Biochemist: The target is the type IV pilus assembly protein PilZ from Leptonema.

Target sequence: MPDFTSDAQLRDPSKQKRRNARIAVRIEAEFRMAGESATHPADLIDLGTGGIGLTARMPLYPGDRLILSFRLEDRYIEASVVVSRASGKNFGVIFEDPDDPAIGHVQDYIQKKFFAR

Starting minibinder: SDFEENIKEYAKNELKDIKYDIENIDKETSAEELKEYYEQHKHFIESLKELGISPKMYKELMKYLNELKEEYEKRLQ

This is the structural model for those sequences.
Amino acid sequence: MPDFTSDAQLRDPSKQKRRNARIAVRIEAEFRMAGESATHPADLIDLGTGGIGLTARMPLYPGDRLILSFRLEDRYIEASVVVSRASGKNFGVIFEDPDDPAIGHVQDYIQKKFFAR
Amino acid sequence: SDFEENIKEYAKNELKDIKYDIENIDKETSAEELKEYYEQHKHFIESLKELGISPKMYKELMKYLNELKEEYEKRLQ
């Protein structure tokens, strides 16, 4: 019988900073605000399984939900993301669903880049 | 250009991130953890270099990457 209680005994096994794969990229992307059909251009600069860094020419605010679309080589990716931080024209977004298949595709792309030879 | 300014900001953020990781190393940080930190930072810094960050910024990032490598190598004894 475990000695844990639901409110006290779980320790976060991670430290303050997540250890997620990431690379710097230059990838053209588009996004639309959730519930809207208009698309807006963006550039992805920081691509990772823990989140994506992008630039945009319109204001975005933490909590905004976006549908982000981009291509990784021959694979088209569409993912629901949430703005987590904003600084000028630079925005950090995280995947809304931690089980989004796009996360696996991003991981595969990053691994290919690390071990391409 | 907008891209060049954006990549400079990401390089400055990487500098902050690697310094933070170094500052949070303690005696209980395992060699495996340090290897993971080192390799993740190395790959990101190399991708920034491929995107054309300035040689001065690259040199500064490599200074801290080498510091992280040295700490990792100490833990391998």
């Amino acid at each position: 019988m475990p000695d844990f209680t639901s409110d006290a005994q779980l320790r976060d096994p991670s430290k303050q900073k997540r250890r997620n794969a990431r690379i710097a990229v230059r990838i053209e992307a588009e996004f639309r605000m959730a519930g809207e059909s208009a698309t807006h251009p963006a550039d992805l600069i920081d691509l990772g399984t823990g989140g994506i860094g992008l630039t945009a020419r319109m204001p975005l605010y933490p909590g905004d939900r976006l549908i982000l679309s981009f291509r990784l080589e021959d694979r088209y990716i569409e993912a629901s993301v949430v703005v987590s931080r904003a600084s000028g024209k630079n925005f950090g977004v995280i995947f809304e669903d931690p089980d989004d298949p796009a996360i696996g595709h991003v991981q595969d792309y990053i691994q290919k880049k690390f071990f391409a030879r | 250009s907008d891209f060049e300014e954006n990549i400079k900001e990401y390089a400055k953020n990487e500098l902050k991130d690697i310094k933070y990781d170094i500052e949070n190393i303690d005696k209980e940080t395992s060699a495996e953890e340090l290897k993971e930190y080192y390799e993740q930072h190395k790959h990101f810094i190399e991708s920034l270099k491929e995107l054309g960050i300035s040689p001065k910024m690259y040199k500064e990032l490599m200074k801290y990457l080498n510091e992280l490598k040295e700490e990792y190598e100490k833990r391998l004894q």

Structural biologist: The structures and effects described here are computed, not measured, and may not reflect real binding.

Biochemist: In the first round, does N6A strengthen binding to the target?

Structural biologist: Yes, predicted binding is much stronger. Asn6, in the binder's first helix, rests against target Thr55, whereas alanine only grazes Ile45, Thr55 and Asn90. Perhaps removing a polar amide from a tight spot lets the helix settle more comfortably. N6A joins the parent sequence, the best so far and the basis for the next change.

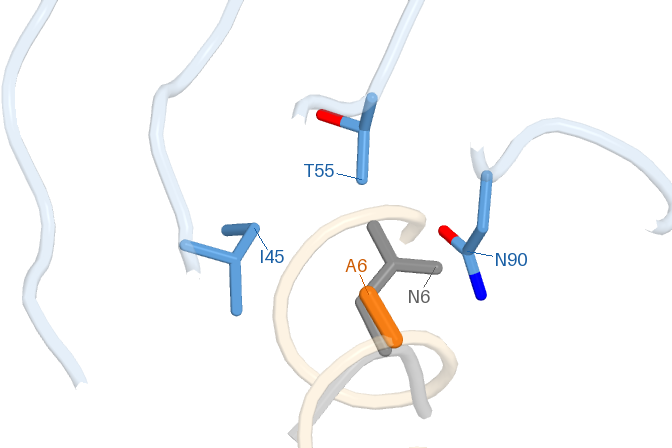
N6A beside target Ile45, Thr55 and Asn90, with the old side chain gray, the new one orange and target residues blue. Dashes in these pictures mark polar contacts in a single prediction; the description keeps to bonds found in a majority of the models.

Biochemist: Is F44Y bad news for binding?

Structural biologist: No, good news: predicted binding rises. Phe44, in the binder's second helix, lies against target Arg22, Ile23 and Ala24. Tyrosine keeps those contacts, packs against Asp46 too, and hydrogen bonds to Arg22 and Asp46. The gain probably comes from a hydroxyl that satisfies charged neighbors while the ring stays packed. F44Y is carried forward.

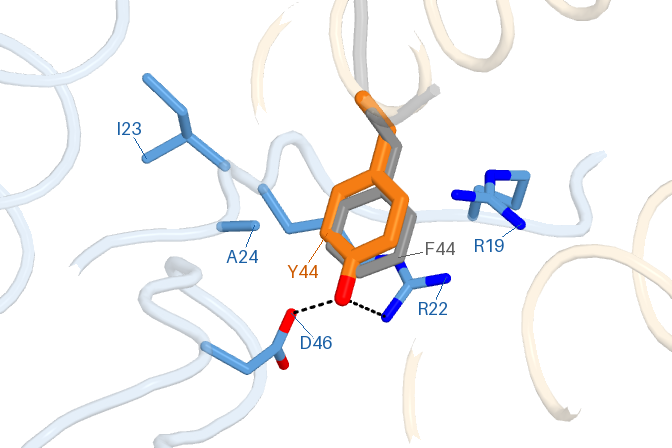
F44Y with target Arg22, Ile23, Ala24 and Asp46.

Biochemist: Is Q40Y likely to strengthen binding?

Structural biologist: No, it is predicted to be neutral. Gln40, a turn earlier in that helix, skims target Arg19, Asn20 and Ala21. Tyrosine packs against Arg19 and Arg22 and hydrogen bonds to the latter, while binder His41 gains a hydrogen bond to Arg19. These additions bring no evident benefit, so Gln40 stays.

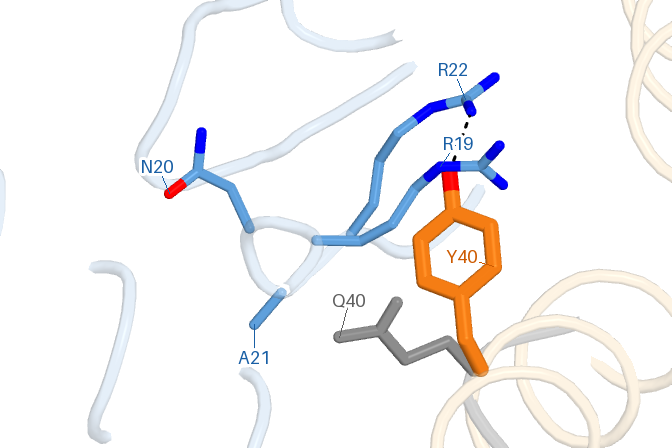
Q40Y with target Arg19, Asn20, Ala21 and Arg22.

Biochemist: Does H43I tend to improve or spoil binding?

Structural biologist: It seems to do neither in the predictions. The binder's His43 leans on target Phe114 and Arg117, and isoleucine touches Phe114 and Phe115 instead. That may be an even trade, with either side chain covering Phe114 adequately. The parent sequence keeps histidine.

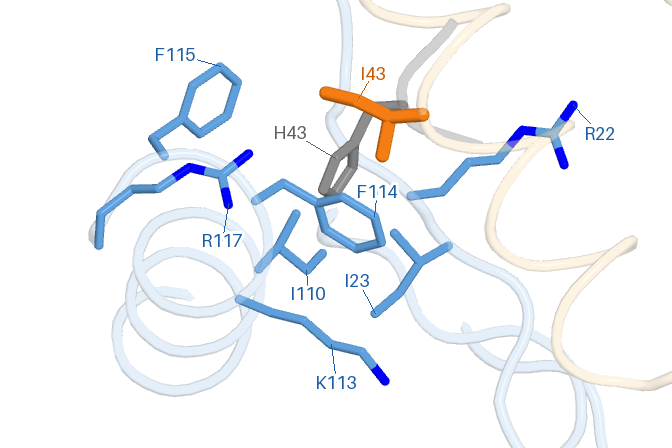
H43I near target Phe114, Phe115 and Arg117.

Biochemist: Does E33W make the binder hold more tightly?

Structural biologist: No, modelled binding stays about the same. Glu33, early in the binder's second helix, just brushes target Gln16 and Lys17. Tryptophan settles against Gln16. Elsewhere, binder Asn13 picks up target Pro2, but binder Glu9 loses its hydrogen bond to Asn90. The gains and loss may cancel, and the change is dropped.

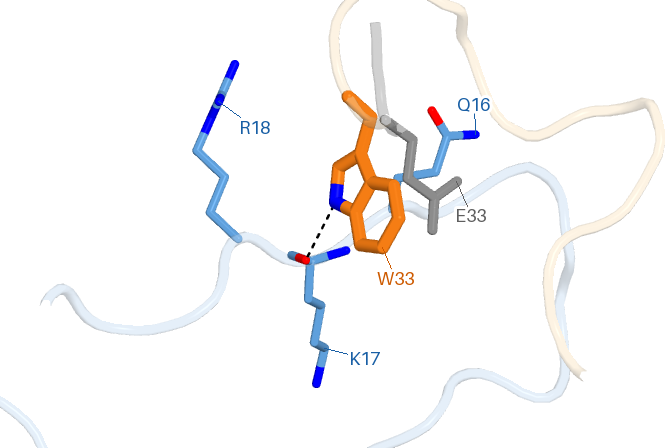
E33W beside target Gln16, Lys17 and Arg18.

Biochemist: Is reversing a charge with E50R bad news?

Structural biologist: No, the predicted effect is neutral. The binder's Glu50 forms a salt bridge with target Arg117. Arginine gives that up, making only glancing contact with Ile23 and Arg117, and the binder shifts on the target. The bridge appears dispensable, at least when the binder repositions. Glu50 is retained.

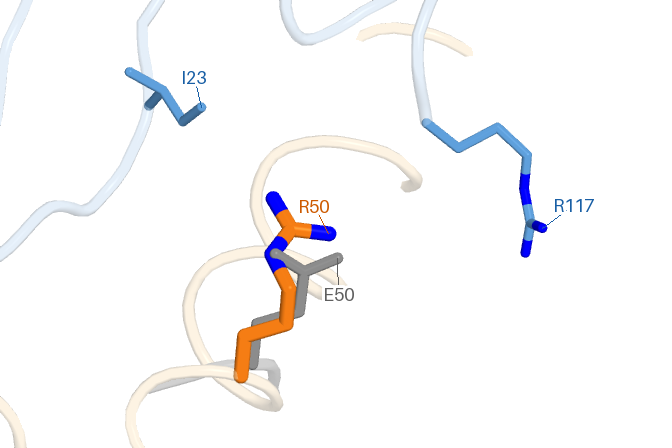
E50R with target Ile23 and Arg117.

Biochemist: Is E33D likely to help?

Structural biologist: No, it is probably neutral for predicted binding. The shorter acid brushes target Gln16 and Lys17 just as glutamate does. Binder Asp21 gains a salt bridge to target Arg11, and binder Gln40 meets Arg19, without any payoff. Since tryptophan is also tolerated, position 33 looks peripheral. It remains glutamate.

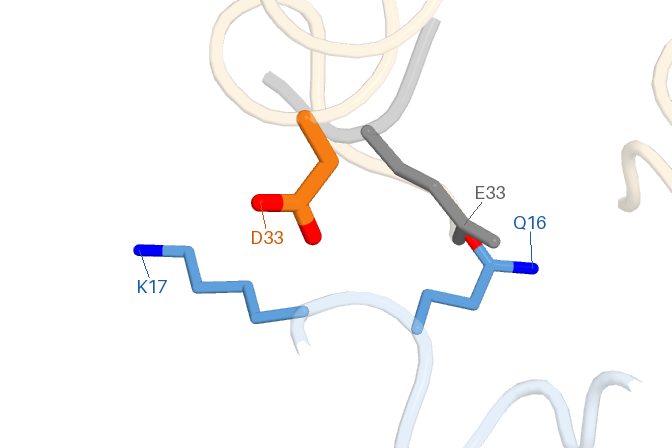
E33D beside target Gln16 and Lys17.

Biochemist: Can you tell me whether Y20S improves or spoils binding?

Structural biologist: Neither, according to the predictions. Tyr20, in the binder's first helix, has no consistent contact with the target in this parent sequence, and serine has none either. Removing the ring presumably costs little because little depends on it. We keep tyrosine.

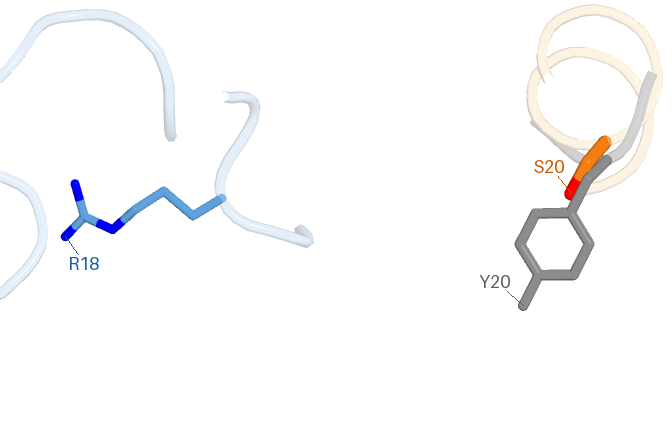
Y20S with target Arg18.

Biochemist: Does E9L strengthen binding?

Structural biologist: No, computed binding is about level. The binder's Glu9 hydrogen bonds to target Ser87 and Asn90, and leucine replaces that with packing against Asn90. Those hydrogen bonds may be worth little when water can compete for them, or the packing may compensate. The change is not kept.

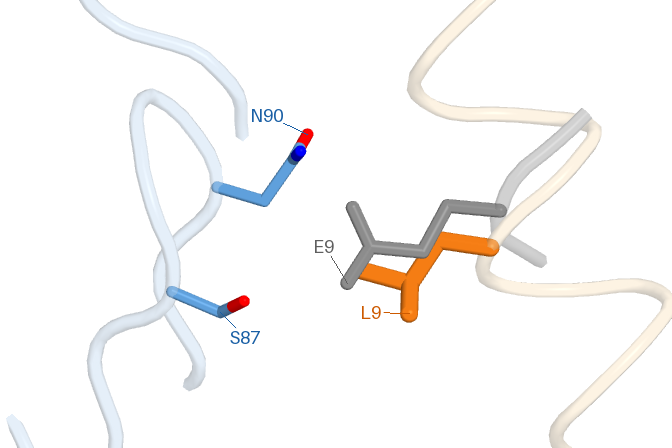
E9L with target Ser87 and Asn90.

Biochemist: Does binding suffer with S47Q?

Structural biologist: Yes, predicted binding suffers. Ser47, in the binder's second helix, sits against target Ile23 and Ala24 and hydrogen bonds to the Ala24 backbone. Glutamine does the same, but binder Tyr44 loses its hydrogen bond to target Arg22. The longer side chain may be disturbing its neighbor, so serine stays.

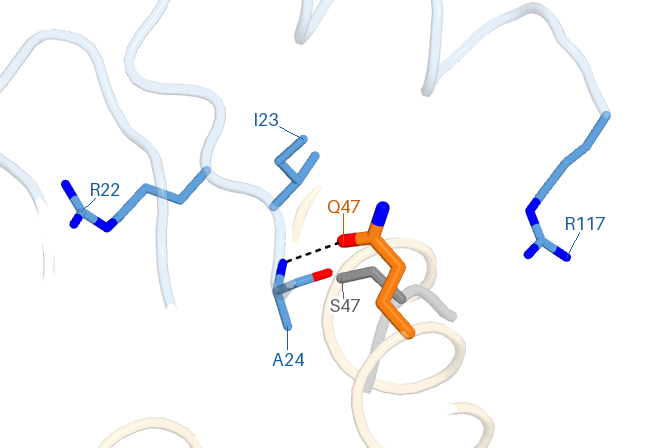
S47Q with target Arg22, Ile23, Ala24 and Arg117.

Biochemist: Is E50Y likely to tighten the interaction?

Structural biologist: No, it is expected to weaken it. Tyrosine gives up the salt bridge to target Arg117 and finds no lasting contact, although binder Gln40 now touches target Arg19. Arginine also loses the bridge without penalty, so that loss alone is an incomplete explanation. This position may prefer a flexible, charged side chain to a ring. Glu50 stays.

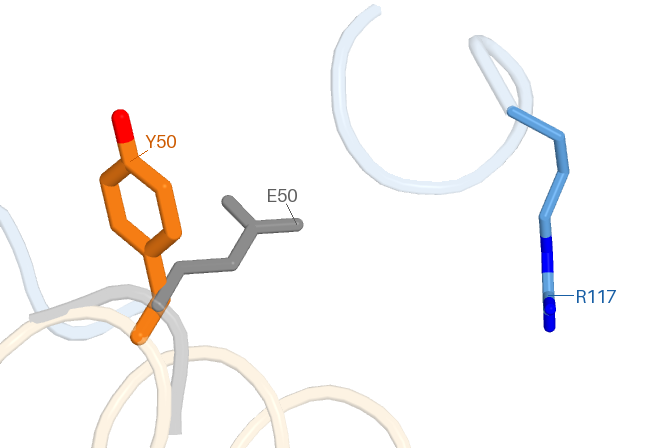
E50Y near target Arg117.

Biochemist: Would H41Y tend to improve binding or spoil it?

Structural biologist: It spoils predicted binding badly. The binder's His41 only grazes target Arg19, and tyrosine has no stable contact at all. Farther away, binder Asp2 loses its packing and salt bridge with Lys89, and binder Glu9 its hydrogen bond to Asn90. Meanwhile, binder Phe3 gains target Asp43, and binder Ala6 gains Thr55 and a backbone hydrogen bond to Asn90. Local contacts don't explain so large a drop, though the bigger ring might alter how the binder's helices fit together. Histidine is retained.

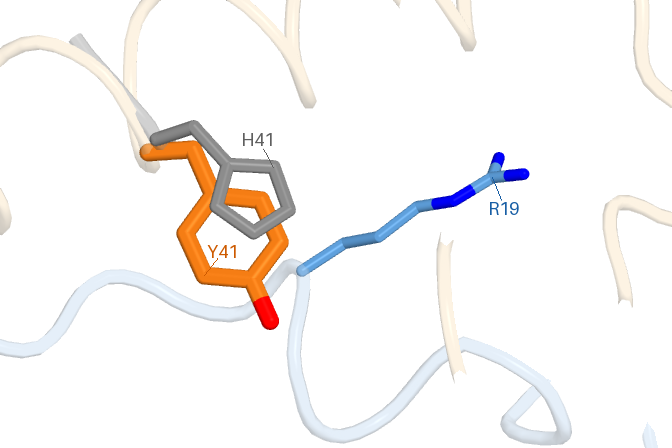
H41Y near target Arg19.

Biochemist: Does S47D strengthen the binder's hold?

Structural biologist: No, predicted binding hardly moves. Aspartate keeps the packing and backbone hydrogen bond with target Ala24, loses the packing with Ile23, and forms a salt bridge to Arg117, as does binder Glu46. Set beside glutamine, this suggests that short polar side chains fit here, while added charge pairing earns little. Ser47 remains.

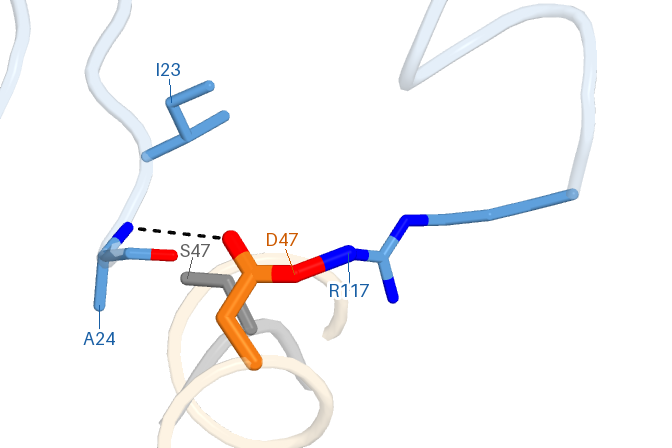
S47D with target Ile23, Ala24 and Arg117.

Biochemist: Is F3L bad news for the interaction?

Structural biologist: Yes, modelled binding falls. Phe3, near the start of the binder's first helix, lies against target Arg26 and Ile45. Leucine reaches the same partners, so the difference is probably one of fit: a flat aromatic ring offers more surface and can interact favorably with arginine. We keep phenylalanine.

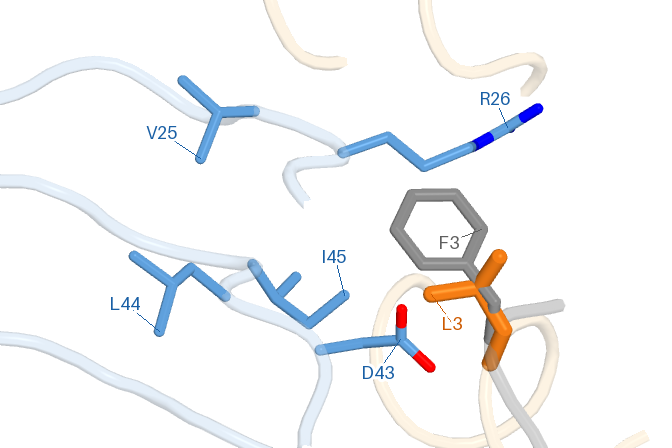
F3L with target Arg26 and Ile45.

Biochemist: Is L48R likely to strengthen binding?

Structural biologist: No, predicted binding is far weaker. The binder's Leu48 rests on target Ala24. With arginine, no reliable bound arrangement emerges, so its contacts can't be described. A long, charged side chain probably cannot be accommodated at this nonpolar contact. Leucine stays.

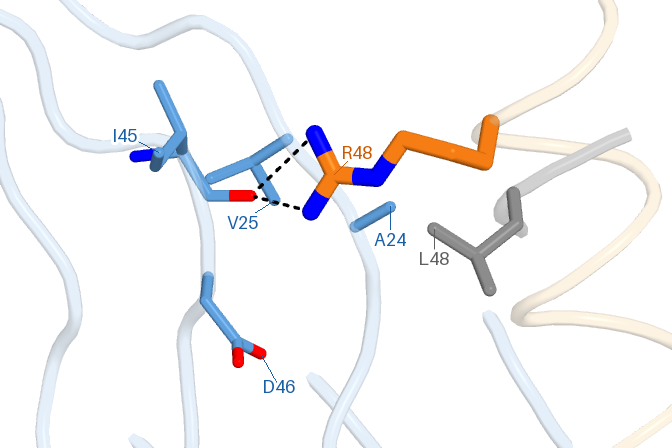
L48R near target Ala24, Val25, Ile45 and Asp46.

Biochemist: Does I7L tend to improve or spoil binding?

Structural biologist: It improves predicted binding. Both isoleucine and leucine at binder position 7 contact target Ile45, but with leucine, binder Phe3 also packs against target Asp43. Leucine branches farther from the backbone and suits helices better, which may let this hydrophobic cluster fit more snugly. I7L is carried forward.

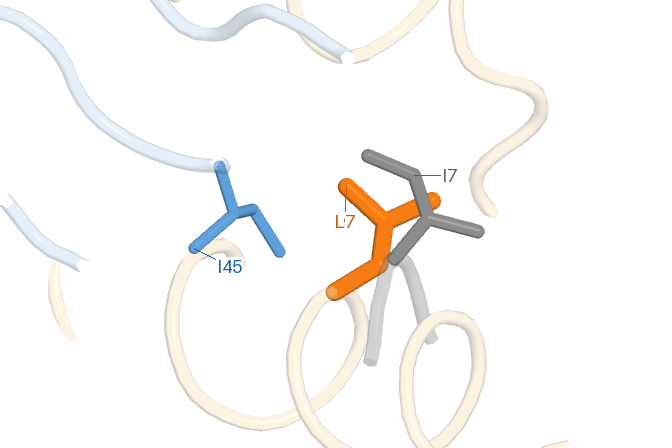
I7L beside target Ile45.

Biochemist: Which design comes out best overall?

Structural biologist: The one carrying N6A/I7L/F44Y. It is predicted to bind far better than the starting design, with a confidently modelled interface.

Final sequence: SDFEEALKEYAKNELKDIKYDIENIDKETSAEELKEYYEQHKHYIESLKELGISPKMYKELMKYLNELKEEYEKRLQ

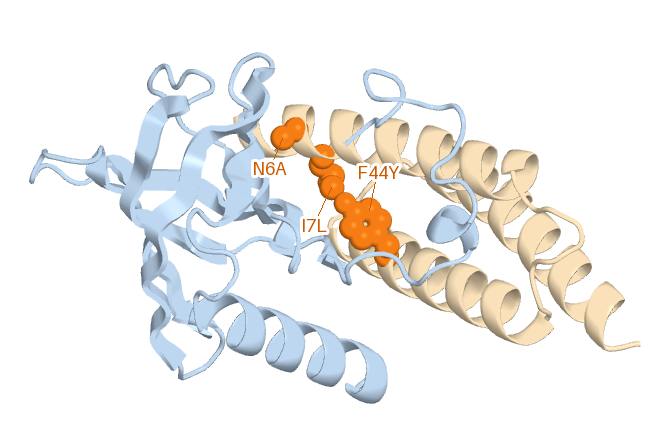
The final complex, with the target pale blue, the binder pale orange and the side chains changed by N6A/I7L/F44Y as orange spheres.

Biochemist: So what does this target want from a binder?

Structural biologist: The predictions favor close fit at two neighboring patches. Around target Ile45, the binder's first helix does best with an aromatic ring at position 3, leucine at 7 and a small alanine at 6, with Tyr10 also covering Ile45 and Asp46.

Along target Arg22 to Val25, they favor tyrosine at binder position 44, which both packs and hydrogen bonds to Arg22 and Asp46. They also favor a short polar residue at 47 that reaches the Ala24 backbone, and a nonpolar leucine at 48, with binder Leu51 alongside.

Binder positions 9, 20, 33, 40 and 43 tolerate the changes tried, but extra contacts there bring no predicted gain. The changes to avoid are arginine at 48 and tyrosine at 41 above all, followed by leucine at 3, glutamine at 47 and tyrosine at 50.